# Mutating a nanobody against an actinomycete endonuclease domain-containing protein

The binder, a nanobody, covers a largely hydrophobic surface of an endonuclease domain-containing protein from Actinomycetes, where strands lie beside a helical segment and the loop that follows it.

Target sequence: MGRVDMLVGSRLVIEVDSVAHHTDASAYSNDRRRDLELVSRGYLVVRITWHQVMYDWERVEQHILEIVGAGDHLGRVRAA

Starting binder: QVQLAETGGGLVQPGGARTLSCAASESNLKYILMGWYRQAPGKPRELVAEITINGITRYGDSLKGRFTISRDNAANTVNLQMNNLAPEDTALYYCNAFVFGPGLFGNYWGQGTQVTVSS

Modelled complex:
């Protein structure tokens, strides 16, 4: 079970990682490089764990609804 | 696997009205954001309207006042009431739903329904 990404709106990238994905130092470094590239282009990057999705979903949902309710998932981003 | 089924497209006269409807196939999921986008030939896809599970609505900048979004959370259905339609509203209209819940999350799109406003 690896990393899963989705784009909500034009700007909000939600990344969901498992513990197994983060045991590889090369994968960890590549993830951080990609996050920096996304943020530099104007994306809002939210990282959550599979544990949060499985066992802490209501808290995660509340925060995502706050982001979307404020309209922060919308806006202009720059092409790579 | 979530499927979104759009209905309500077709031909309409200028000044007319139309209601689009979209039903989500899975009833046991939380659809935290549902909405409509449209794409005319040669143009980028653009937001028409969206509505959160707790009822917050947002509309594309050029579309406010003529279009109204609503949802029925029990039926997992989102509706778009379009009034005073003009030829520039001609486009393929897509339903979009964002699901985020225990053991499942995803951003899903319908196949689209064509709305054509005759000149």
């Amino acid at each position: 079970m690896g990393r899963v990404d989705m784009l909500v709106g034009s700007r909000l990238v939600i990344e969901v990682d498992s513990v197994a994905h983060h045991t590889d130092a090369s994968a960890y470094s590549n993830d951080r490089r990609r996050d920096l590239e996304l943020v530099s282009r104007g994306y809002l990057v939210v990282r959550i764990t599979w544990h949060q999705v499985m066992y802490d979903w209501e808290r995660v949902e509340q925060h995502i609804l706050e982001i979307v309710g404020a309209g922060d998932h919308l806006g202009r981003v720059r092409a790579a | 696997q979530v499927q979104l089924a759009e209905t309500g497209g077709g031909l309409v006269q200028p000044g007319g009205a139309r209601t689009l409807s979209c039903a989500a196939s899975e009833s046991n999921l939380k659809y935290i954001l549902m909405g409509w986008y449209r794409q005319a030939p040669g143009k980028p896809r653009e937001l028409v309207a969206e509505i959160t599970i707790n009822g917050i609505t947002r509309y594309g900048d050029s579309l406010k006042g003529r279009f109204t979004i609503s949802r029925d959370n029990a039926a997992n259905t989102v509706n778009l009431q379009m009034n005073n339609l003009a030829p520039e509203d001609t486009a393929l209209y897509y339903c979009n739903a964002f699901v985020f819940g225990p053991g499942l999350f995803g951003n899903y799109w319908g196949q689209g329904t064509q709305v054509t406003v005759s000149s």

Numbering is sequential along each chain, not by an antibody scheme. The target's strands contribute M6, V8, I14, V16 and I48, its helical segment V53, W57, E61, I64, L65 and V68, and its loop H73 and L74. All structures and binding outcomes here are computed, not measured. Each step mutates the parent, the best design so far.

## 1. R58P

R58P in CDR2 leaves predicted affinity about the same, and the parent is kept. Arginine hydrogen-bonds to the backbone of target G69 and lies against G71 and L74. Proline instead meets target V68 and H73, while binder Y59 reaches target L74, which may offset the lost bond.

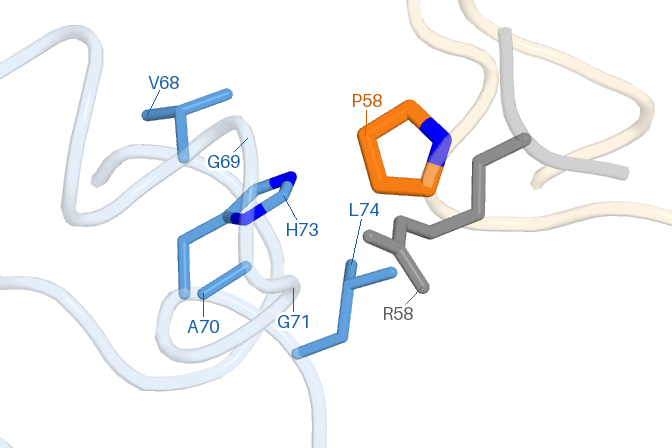
R58P, with the old side chain gray, the new one orange, and target residues including V68, G69, H73 and L74 blue. The close-ups each come from a single predicted structure, whose polar contacts are dashed; some don't hold up in repeat predictions, and the text doesn't count them.

## 2. I56L+R58V

With I56L+R58V in CDR2, predicted affinity falls. L56 only grazes target G69, against which isoleucine rests, and V58 loses the backbone hydrogen bond while hardly reaching target V68 and L74. Binder I53 also loses target L65, suggesting a general loosening of CDR2.

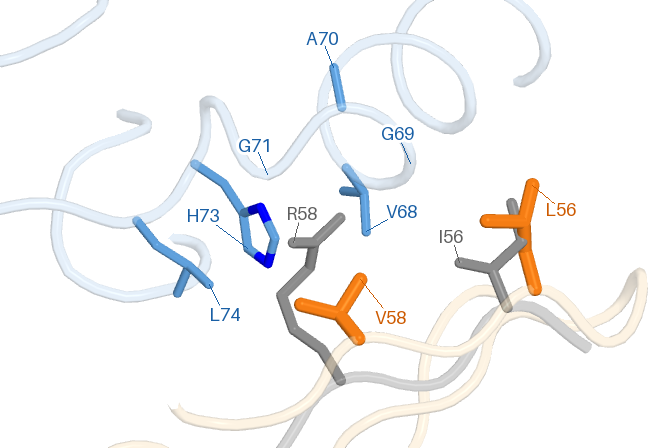
I56L+R58V beside target V68, G69, G71 and L74.

## 3. E50L+F98M

E50L+F98M is predicted to bind far more weakly. In the parent, E50 of CDR2 hydrogen-bonds to target H73, and F98 of CDR3 sits among target M6, V8, I14 and I64. The variant cannot be placed reliably, and this step does not separate the two mutations.

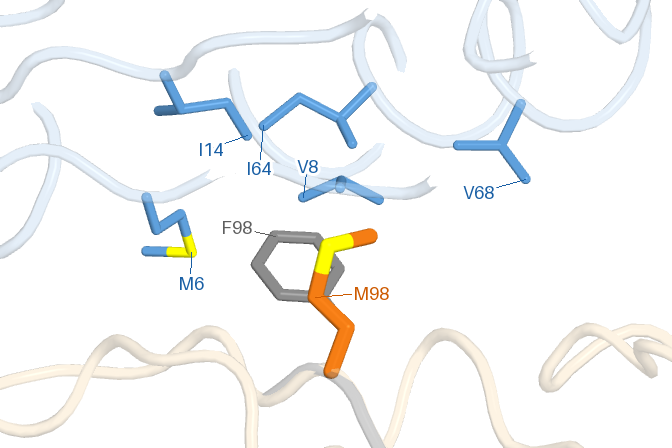
F98M, overlaid on the parent's pose, with target M6, V8, I14 and I64.

## 4. K30L+P102H

Predicted affinity falls with K30L+P102H. In CDR1, leucine trades the lysine's salt bridge with target E61 for contact with target W57. In CDR3, H102 keeps target W57 and adds a hydrogen bond to the backbone of target M54. The new contacts may not repay the lost charge pair or the proline's rigidity.

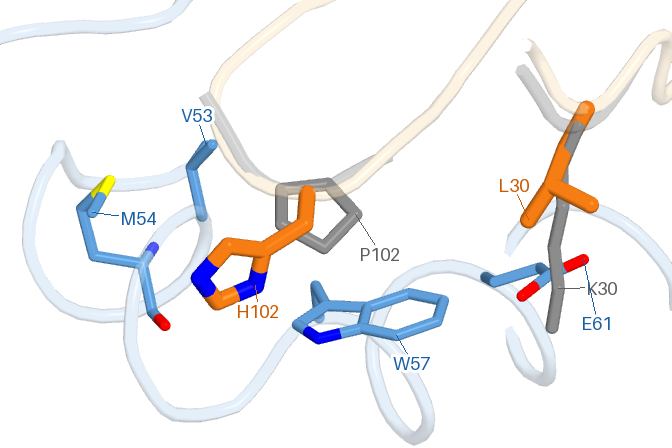
K30L+P102H near target M54, W57 and E61.

## 5. L33H+G106A

L33H+G106A lowers predicted affinity sharply. L33 of CDR1 rests against target V68, whereas G106 of CDR3 only brushes target M6. No dependable complex emerges for the variant. Polar histidine may suit the valine poorly, but an effect of alanine on loop shape is also possible.

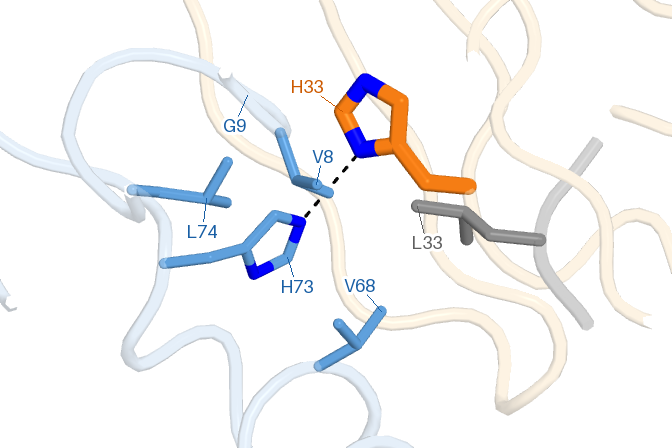
L33H with target V8, V68, H73 and L74.

## 6. F100H+G101I

F100H+G101I in CDR3 makes little difference to predicted affinity and is not retained. F100 contacts target I48, V53, W57, V60 and I64; histidine keeps only W57, and I101 finds no lasting partner. Binder L104 gains target V4 and binder F105 gains target I48, but other contacts lapse, so the tolerance is not clearly explained.

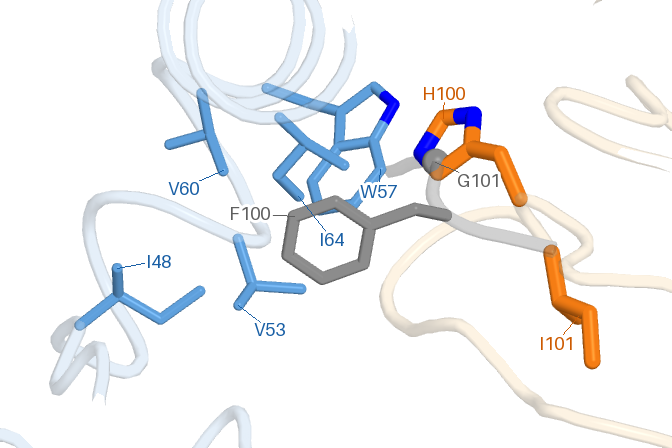
F100H+G101I beside target I48, V53, W57, V60 and I64.

## 7. F100L+G103L

Predicted affinity holds level with F100L+G103L, so the parent stays. L100 lies against target W57, E61 and I64, while L103 makes no stable contact in place of the glycine's faint ones. Leucine appears to preserve enough nonpolar contact with the helix without an aromatic ring.

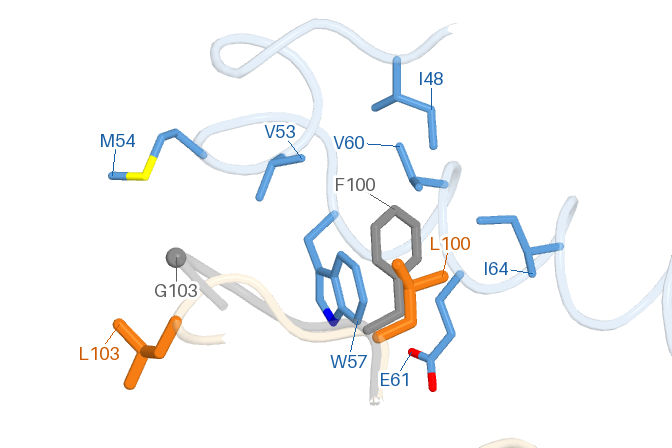
F100L+G103L with target V53, W57, E61 and I64.

## 8. F105S

F105S in CDR3 is predicted to bind more weakly. Phenylalanine spans target V4, M6, V16 and W50, of which serine reaches only M6. A small polar side chain probably leaves this hydrophobic patch poorly covered.

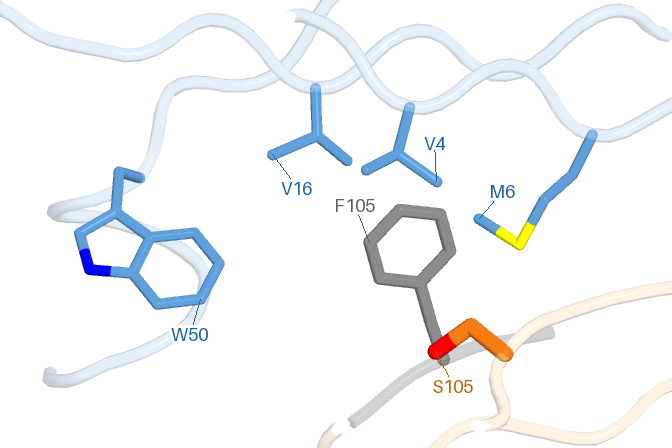
F105S facing target V4, M6, V16 and W50.

## 9. F98W

F98W reduces predicted affinity. Tryptophan keeps target M6 and V8 but loses I14 and I64, and binder N107 loses its hydrogen bond to the backbone of target L7. The larger ring seems to fit less well between strands and helix.

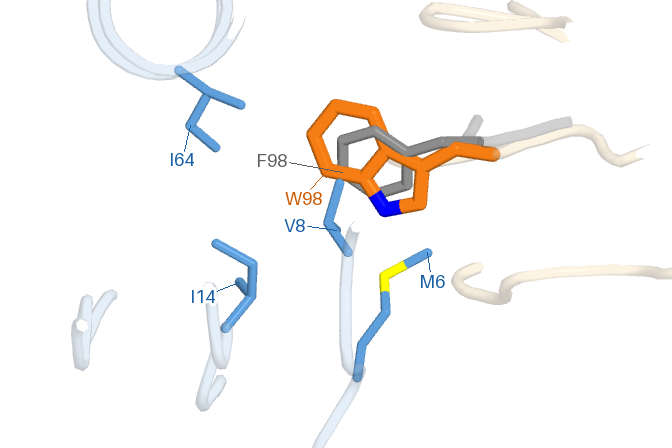
F98W among target M6, V8, I14 and I64.

## 10. I32D+E50N

Predicted affinity falls steeply with I32D+E50N. In the parent, I32 of CDR1 lies along target E61 and L65, and binder E50 bonds to target H73. The variant's placement is uncertain. Aspartate may be repelled by target E61, and the shorter, neutral asparagine may not sustain the bond to the histidine.

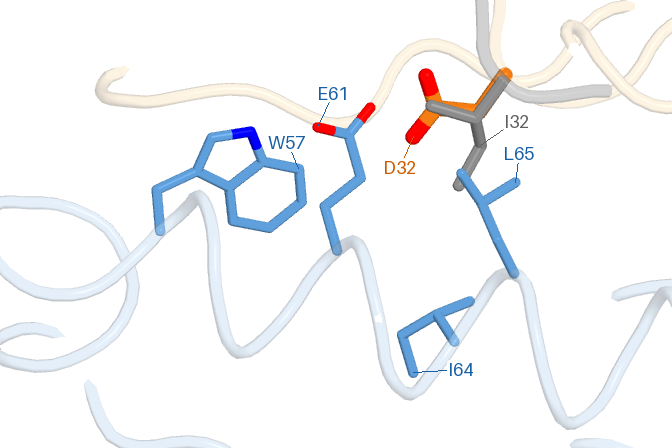
I32D near target W57, E61, I64 and L65.

## 11. G101W

G101W is predicted to bind about as tightly as the parent and is not adopted. Like glycine, tryptophan only skims target W57, although binder F105 gains target I14. Position 101 apparently lies at the rim, where extra bulk matters little.

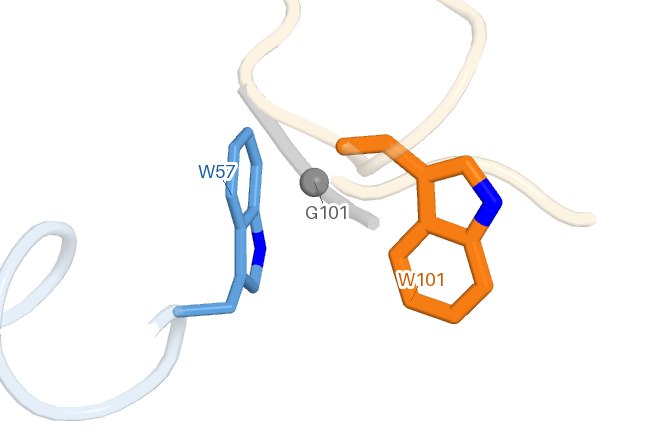
G101W beside target W57.

## 12. E50L

E50L alone causes a large fall in predicted affinity. Leucine's side chain cannot form the glutamate's hydrogen bond to target H73, and the model finds no reliable binding mode. This mutation is enough to account for step 3, and the polar contact is likely an anchor.

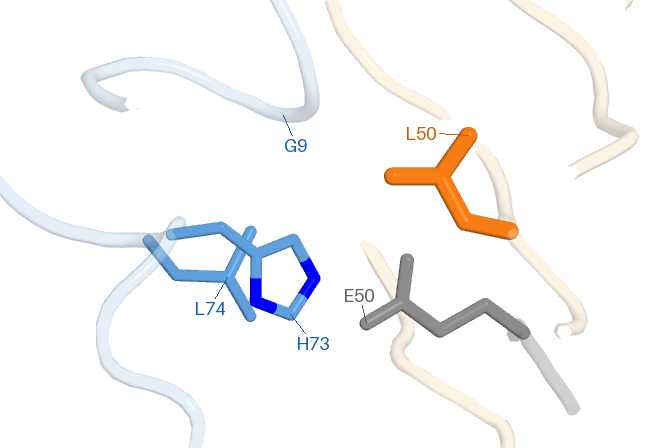
E50L with target G9, H73 and L74.

## 13. F105M

Predicted affinity rises with F105M, and this variant becomes the parent. Methionine keeps target M6 and V16 but gives up V4 and W50, while binder I32 and I53 slip from target E61 and L65, respectively. These losses do not explain the gain. A flexible side chain that, unlike serine, remains hydrophobic may fit the strands more easily.

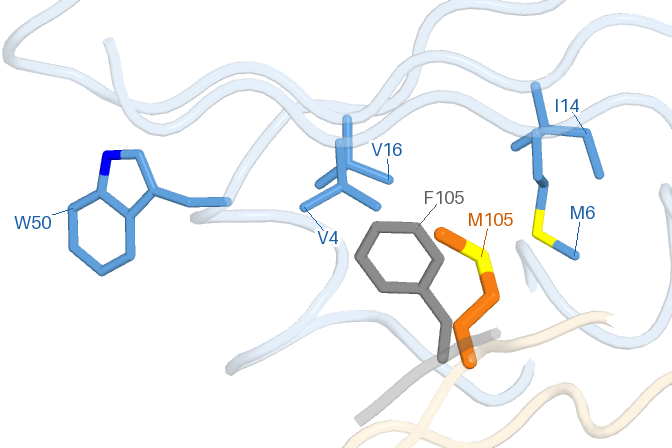
F105M facing target V4, M6, V16 and W50.

## 14. R58K+M105S

R58K+M105S is predicted to bind much more weakly than the new parent. Lysine retains target L74 but lacks the arginine's hydrogen bonds, here to the backbone of target G69 and A70. Serine loses target V16 and scarcely reaches M6, echoing step 8.

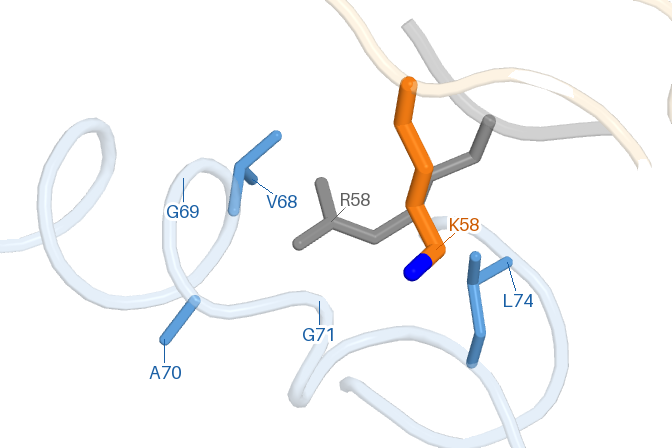
R58K, from the double mutant, near target G69, A70 and L74.

## 15. R58K

R58K by itself leaves predicted affinity essentially unchanged, and the parent keeps arginine. Lysine again contacts only target L74, so the backbone hydrogen bonds appear dispensable. This points to M105S as the main cause of the fall in step 14.

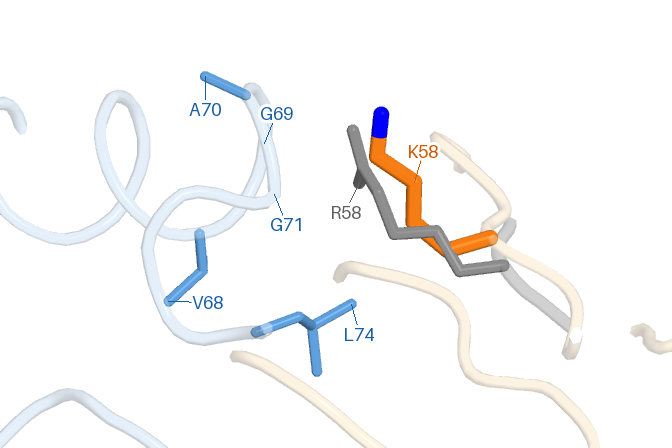
R58K alone, near target G69, A70, G71 and L74.

## 16. L33T+P102Y

L33T+P102Y brings a steep drop in predicted affinity. The parent sets L33 against target V68 and P102 against target W57; the variant yields no trustworthy complex. Smaller, more polar threonine may cover the valine poorly, or losing proline may reshape CDR3. Neither mutation is tested alone.

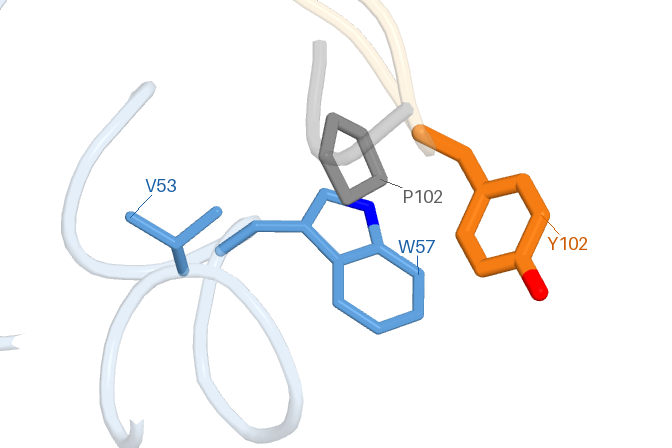
P102Y beside target V53 and W57.

## 17. I53R+G101T

I53R+G101T is predicted to bind more tightly, and both mutations are carried forward. In CDR2, I53 is at the edge of contact with target L65, whereas arginine lies against it and forms a salt bridge with target E61, which binder K30 gives up. T101 remains marginal to target W57, while binder I32 gains target E61 and I64. Arginine, with its long aliphatic stem and charged tip, is a plausible contributor, but its effect is not isolated.

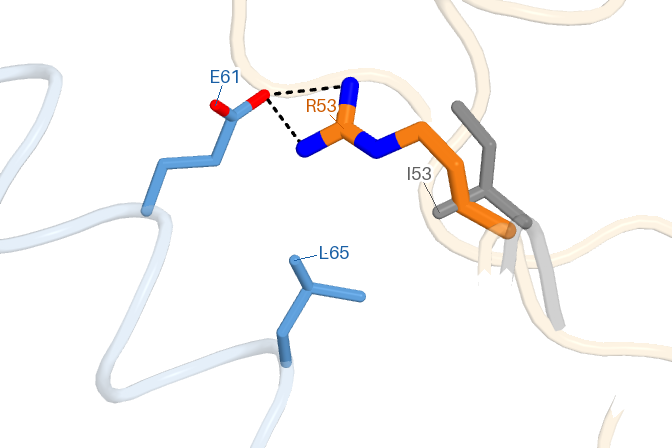
I53R with target E61 and L65.

## 18. N54M+F98L

With N54M+F98L, predicted affinity falls far below the parent's. Position 54 in CDR2 only grazes target L65 before and after. L98 keeps target V8 but loses M6, I14 and I64, suggesting an underfilled pocket, although a contribution from N54M cannot be excluded.

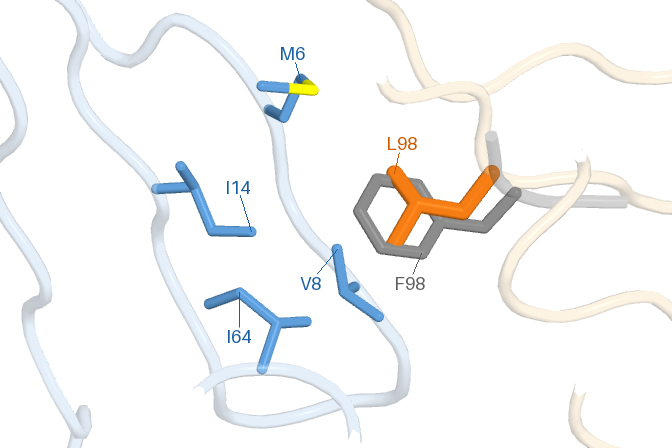
F98L among target M6, V8, I14 and I64.

## The final design and what the predictions favor

The best design is that of step 17, which carries I53R+G101T+F105M. It is predicted to bind far more tightly than the starting binder, and its interface is modelled with moderate confidence.

Final binder: QVQLAETGGGLVQPGGARTLSCAASESNLKYILMGWYRQAPGKPRELVAEITRNGITRYGDSLKGRFTISRDNAANTVNLQMNNLAPEDTALYYCNAFVFTPGLMGNYWGQGTQVTVSS

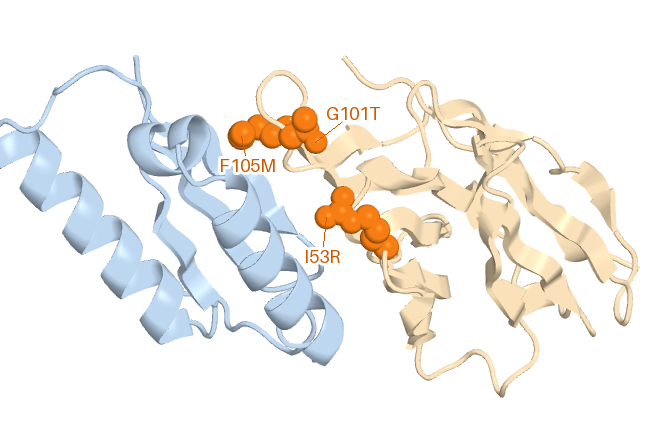
The final complex, with the target pale blue, the binder pale orange, and the side chains of I53R+G101T+F105M as orange spheres.

The predictions favor a hydrophobic CDR3 across the target's strands and helix. Binder position 98 is best served by phenylalanine, which bridges target M6, V8, I14 and I64; tryptophan fares worse, as does a pair containing leucine. Position 105 prefers methionine to phenylalanine, and either to serine, although its partner shifts to target V53 in the final model. Binder F100 makes broad contact yet tolerates the replacements tried, as do the peripheral positions 101 and 103.

Around this core, the predictions favor glutamate at binder position 50 to hydrogen-bond with target H73, and a positive side chain near target E61, supplied in the final design by R53. Position 58 accepts lysine or proline. Nonpolar I32 and L33 against the target helix, and binder P102 beside target W57, appear worth keeping, though the evidence comes only from paired mutations. The clearest changes to avoid are a nonpolar replacement for E50, extra bulk at 98 and a small polar residue at 105.